The target is a bacterial histidine phosphatase family protein.

Target sequence: MKMNFIPSFLTYMLLNFSTVLFAANSVETPNLENSINDTQLISGLRHGGYILYFRHGKTNHNTFDSDRINLKNCATQRLLSEEGRKEMSWIGDVIRQLDIKIGAVISSPYCRSIDTATLAFGSTEIHPDLKHTIIADEATMNLQAKALQKMLSKIPTTEGANDVLSAHTANLQEAVGIWPKPEGVAIVFKPEGNSFKYIATIRPTDWQRLLKVAGQ

Starting minibinder: MPGNVVKQFDKLGGDPEKSRAYLAQVEARLKAAQRRARRARRPSRRTARAIKHYARQLWGGRELLHED

All structures and outcomes here are computed predictions, and none has been confirmed by experiment.

## Mutant 1: A48M/E63I

The binder with A48M/E63I is predicted to be a far weaker hit than the starting design. Both edits lie in helix 3. A48 only grazes target V20, but E63 forms salt bridges with target R55 and R78 and rests against T169 and W179. The mutant cannot be placed reliably. Isoleucine cannot pair with arginines, which is a plausible cause, though the bulkier methionine may contribute.

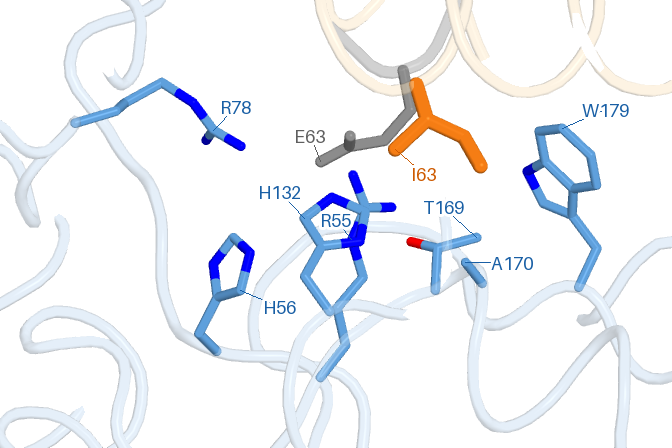
E63I near target R55, R78, T169 and W179, with the old side chain gray, the new one orange and target residues blue. Throughout, dashed lines are the polar contacts of just the one model drawn; the text follows the consensus of the predictions, so the two can differ.

## Mutant 2: L30A/K52R/E63S

After L30A/K52R/E63S, the binder is expected to show a large loss in affinity relative to the starting design. L30, in helix 2, has no lasting target contact, while K52, in helix 3, hydrogen-bonds to target N142. Again, no dependable binding mode emerges. Polar serine and greasy isoleucine both remove the charge at 63, suggesting that the carboxylate matters, although neither mutant tests it alone.

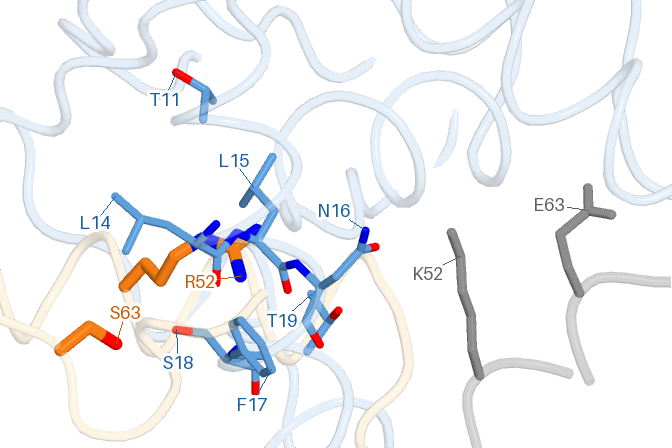
E63S and K52R, with the mutant laid onto the earlier pose, alongside target T11 and L14 through T19.

## Mutant 3: H66G

If the binder is edited by H66G, it is predicted to bind more strongly. H66, in the loop after helix 3, lies against target H61 and R78 and hydrogen-bonds to the H61 backbone. Glycine instead uses its own backbone to bond with target R55 and H61, perhaps because a small, flexible residue lets the chain approach closely.

The binder also shifts. Its F9 meets target F64, its W59 meets Q173 and its R56 pairs with E138, while its E63 gives up the R78 salt bridge and the T169 contact. H66G is carried forward.

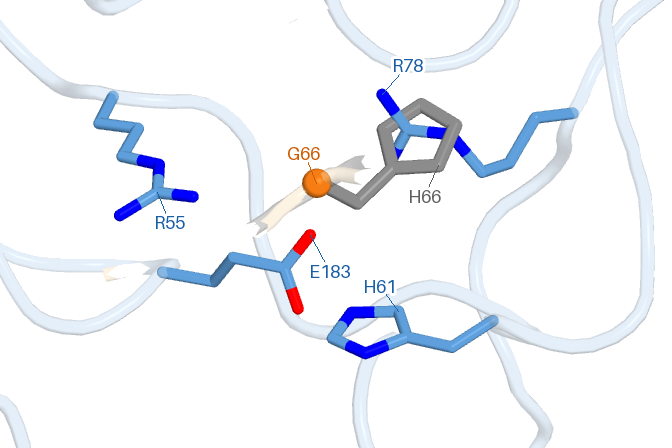
H66G, with the old binder laid onto the new pose, near target R55, H61, R78 and E183.

## Mutant 4: V6I/A55E/R62L

The binder with V6I/A55E/R62L is a far weaker predicted hit than the best design so far. V6, in helix 1, sits against target I134 and I135. In helix 3, A55 brushes target V27 and R62 lies along W179. The mutant finds no convincing placement. Crowding at 6, a charge beside a hydrophobic valine and loss of the arginine against the tryptophan ring are all possible causes.

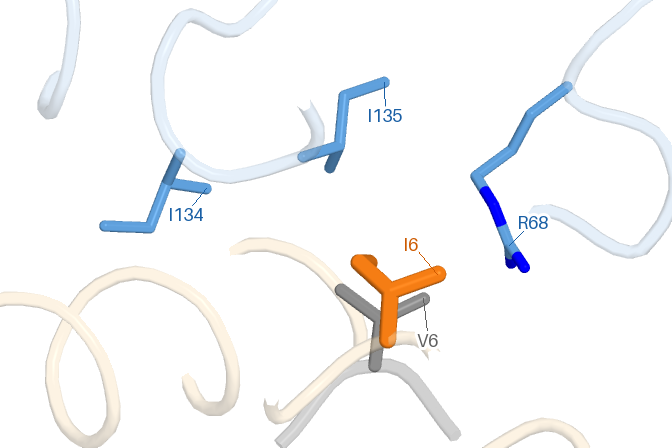
V6I beside target R68, I134 and I135.

## Mutant 5: P2A/G3N/G14L

After P2A/G3N/G14L, the binder shows a predicted gain in affinity over the best design so far. Loop positions 2 and 3 previously had no consistent contact. Now A2 skims target residues 134 to 137, and N3 nestles against I134 with a backbone-to-backbone hydrogen bond.

In the loop after helix 1, G14 hardly reached target F64, whereas leucine covers both F64 and S66. Binder P16 and S19 join it at F64, and P16 also meets target N62, although binder R56 loses its salt bridge. Covering the aromatic ring probably helps, but the credit cannot be divided. All three edits are kept.

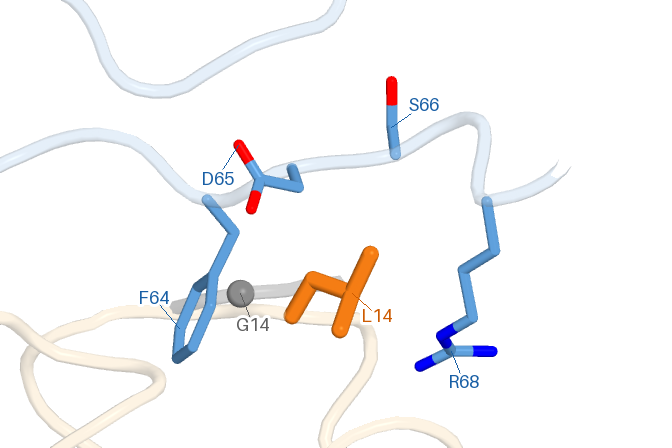
G14L beside target F64, D65, S66 and R68.

## Mutant 6: Q34D/W59I

Edited by Q34D/W59I, the binder is expected to bind less strongly than the best design so far. Q34, in helix 2, touches target A24 and hydrogen-bonds to its backbone, while the shorter aspartate meets V20 instead. In helix 3, I59 keeps the tryptophan's contacts with target Q173 and W179 and adds V27, but binder E63 slips away from target H132 and A170. The loss may reflect the missing hydrogen bond or the smaller surface of isoleucine.

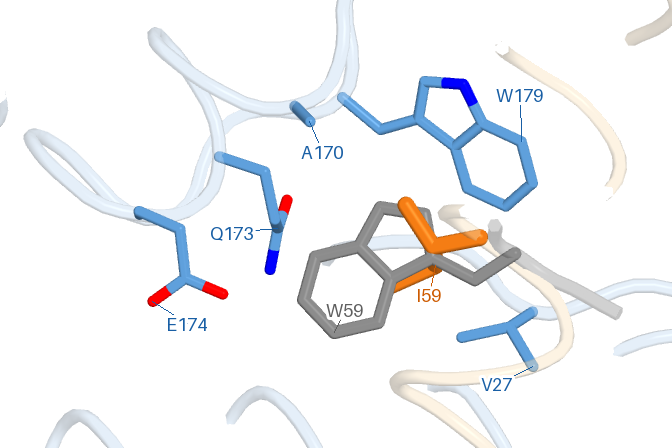
W59I among target V27, A170, Q173, E174 and W179.

## Mutant 7: P43D

The binder with P43D is modelled as a far weaker hit than the best design so far. P43, in the loop between helices 2 and 3, leans on target V20. With aspartate, the complex has no trustworthy arrangement. This lone edit puts a charge by a hydrophobic side chain and removes proline's backbone restraint, and either could explain the loss.

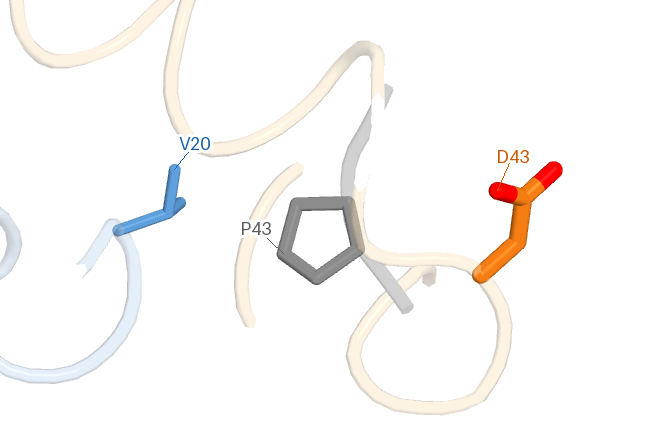
P43D, with the mutant laid onto the earlier pose, near target V20.

## Mutant 8: N3F/G60A

After N3F/G60A, the binder shows a computed loss in affinity relative to the best design so far. Phenylalanine at 3 makes no lasting contact, giving up asparagine's backbone bond and packing with target I134. In helix 3, alanine at 60 presses against I134, which glycine only grazed. Binder K52 and R56 gain target E138 and M141, respectively, but binder F9, L14 and P16 lose target F64, S66 and N62. The trade appears unfavorable.

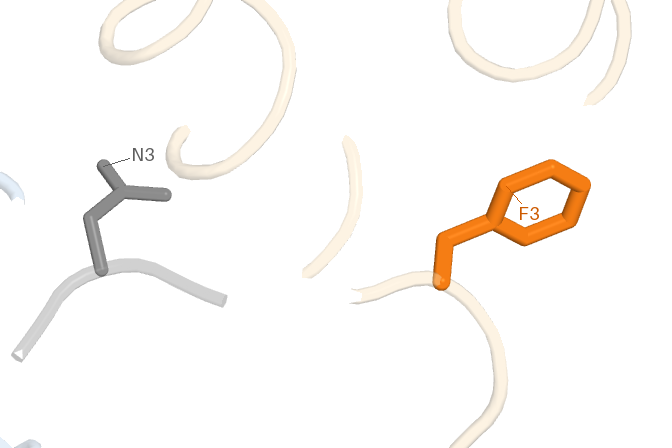
N3F, with the old binder laid onto the new pose and no target residue close enough to draw.

## Mutant 9: I51V/Q57M/G60A

With the helix 3 edits I51V/Q57M/G60A, the binder is predicted to bind less strongly than the best design so far. Shortening I51 exchanges target A23 for N25, and neither residue at 57 engages the target. A60 again meets target I134, and binder R56 pairs with E138. Binder N3 loses I134 even though it is unedited, hinting that positions 3 and 60 compete there, and binder F9 leaves target F64.

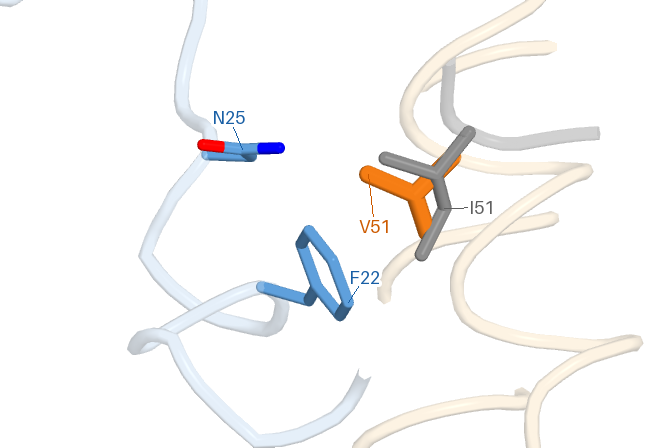
I51V, with the old binder laid onto the new pose, near target F22 and N25.

## Mutant 10: A48V/G60A/D68G

The binder with A48V/G60A/D68G is a far weaker predicted hit than the best design so far. Position 48 stays against target V20, and A60 again meets I134 as binder N3 leaves it. The distinctive change is at the C-terminus, where D68 forms a salt bridge with target R55 and lies against K181 and P182. Glycine offers only backbone hydrogen bonds to R55 and W179. The lost charge pair may explain why this drop is larger than the previous two.

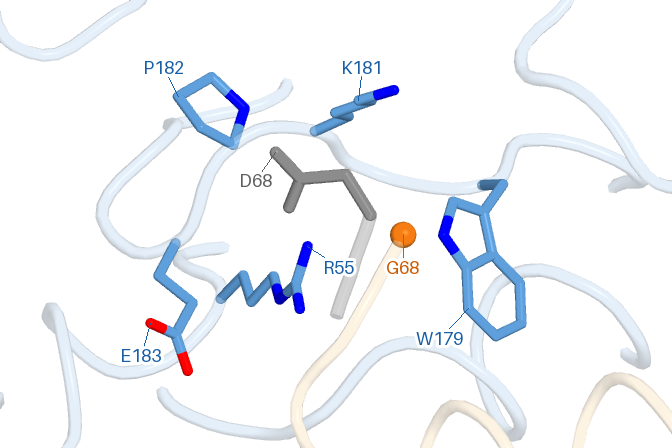
D68G among target R55, W179, K181, P182 and E183.

## Mutant 11: V5A

After V5A, the binder is expected to show a large loss in affinity relative to the best design so far. V5, in helix 1, has only a glancing contact with target I134, and alanine has none that persists. At the other end of the chain, binder D68 loses its backbone bond to target W179 and its contact with P182. These changes hardly explain so large a drop. Valine may help support the binder's own fold.

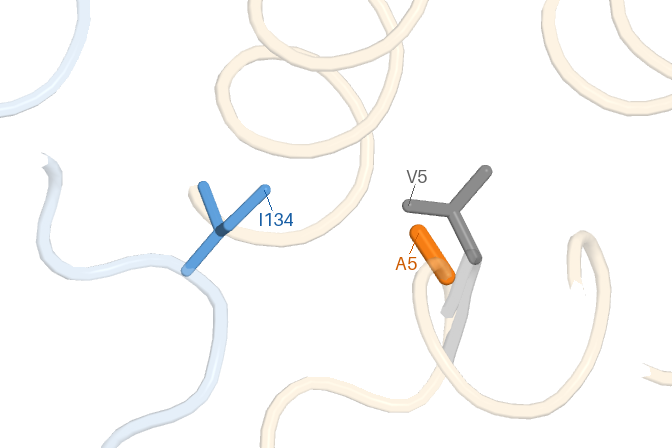
V5A beside target I134.

## Mutant 12: A55Y/L58R/G66S

Edited by A55Y/L58R/G66S, the binder is predicted to bind far less strongly than the best design so far. In helix 3, A55 brushes target S26 and V27, and L58 brushes V27. The G66 backbone bonds to target R55 and H61. The mutant has no reliable placement. Tyrosine and arginine may crowd the V27 region, while serine, like the original histidine, may suit the tail less well than glycine.

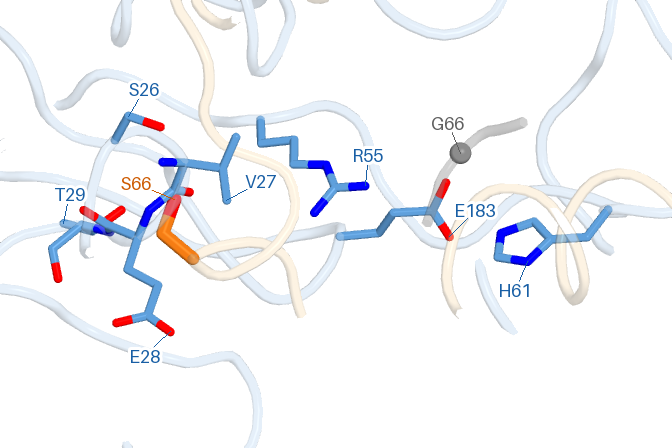
G66S, with the mutant laid onto the earlier pose, alongside target S26 through T29, R55, H61 and E183.

## Mutant 13: G60A

The binder with G60A alone is a weaker predicted hit than the best design so far. The added methyl group firms up contact with target I134, and binder R56 gains E138 and M141. However, binder N3 loses its hold on I134 and binder F9 loses target F64. G60A is therefore enough to cause this recurring rearrangement, which here seems to cost more than it returns.

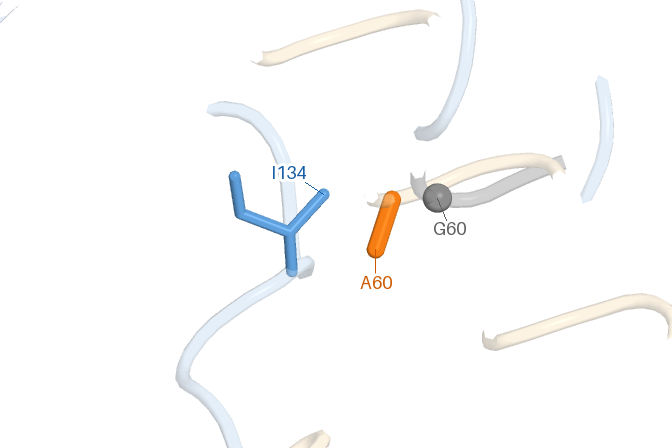
G60A beside target I134.

## Mutant 14: S19L/G60A

After S19L/G60A, the binder shows a predicted gain in affinity over the best design so far. S19, in helix 2, touched target F64, but leucine makes no steady contact. A60 brings the familiar changes at target I134, E138 and M141. Binder V6 gains target R68, while binder L14 leaves F64.

Since G60A alone is unfavorable, S19L makes the difference in this background. Its contacts do not explain why, though leucine may stabilize the helix. Both edits are carried forward.

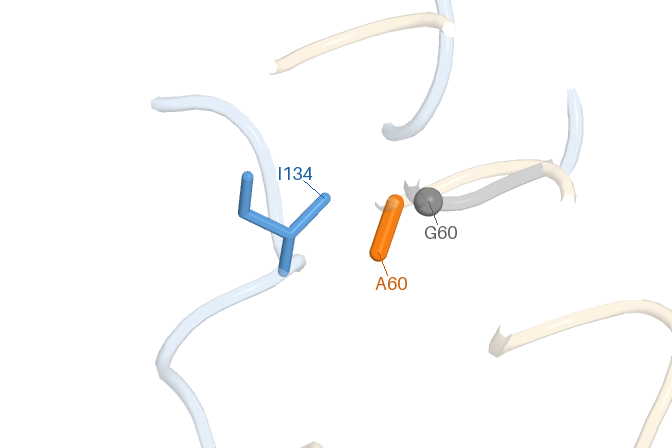
G60A in this double mutant, beside target I134.

## Mutant 15: R38M/R62Y

If the binder is edited by R38M/R62Y, it is expected to bind far less strongly than the best design so far. R38, in helix 2, skims target F22, and methionine loses that contact. Y62 still meets target W179, but the binder shifts: its V6, L14 and W59 lose target R68, S66 and V27, respectively, despite new contacts elsewhere. Leucine at 62 also accompanied a large loss, so arginine may be preferred, although neither replacement is isolated.

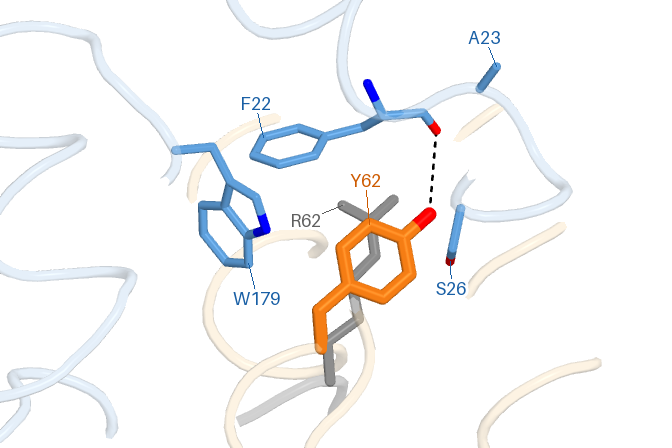
R62Y near target F22, A23, S26 and W179.

## Mutant 16: L65R

The binder with L65R is a weaker predicted hit than the best design so far. L65, at the end of helix 3, sits against target F64, whereas arginine only brushes F64 and H61. Binder I51 gains target A23, but binder V6 loses target R68. A compact hydrophobic side chain apparently covers this ring better than a long, charged one.

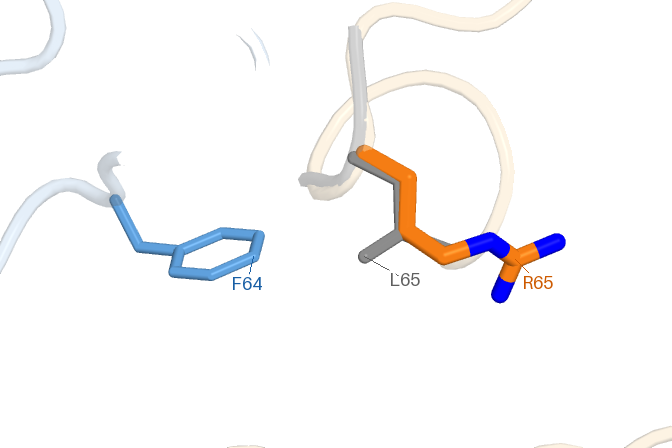
L65R beside target F64.

## What the target wants

The best design overall is mutant 14, carrying P2A/G3N/G14L/S19L/G60A/H66G. It has a confidently modelled interface and is predicted to bind far more strongly than the starting design.

Final sequence: MANNVVKQFDKLGLDPEKLRAYLAQVEARLKAAQRRARRARRPSRRTARAIKHYARQLWAGRELLGED

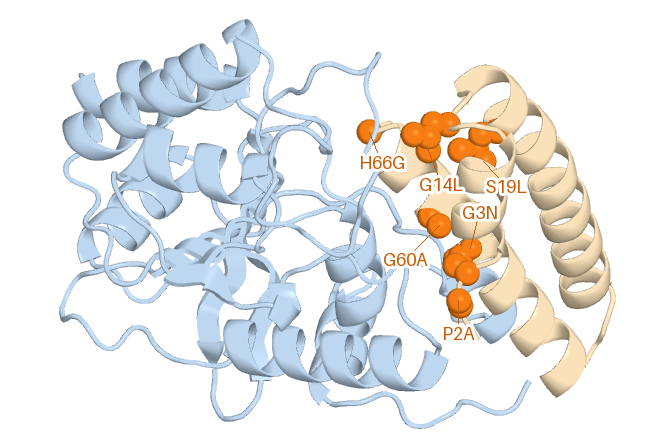
The final complex, with the target pale blue, the binder pale orange and side chains that differ from the start as orange spheres.

The predictions favor an interface centered on helix 3 and the tail. Binder E63 hydrogen-bonds to target T169 and the backbone of A170, and its own backbone bonds to R78. Glycine at 66 presents its backbone to target R55 and H61, and an acidic residue at 68 pairs with R55. Binder W59 and R62 supply broad side chains against target W179, while binder R56 pairs with target E138 and E174, and binder D10 with target R68.

Nonpolar side chains are favored at two patches. Binder V6, A60 and L64 surround target I134, and binder F9, P16 and L65 cover target F64, with L14 nearby on target S66. Alanine at 60 is favored only together with leucine at 19.

The clearest predicted changes to avoid, each tested alone, are alanine at 5, aspartate at 43, arginine at 65 and a return to histidine at 66. Combined edits argue more tentatively against removing the acids at 63 and 68, replacing W59 or R62, or adding bulk or charge at 55.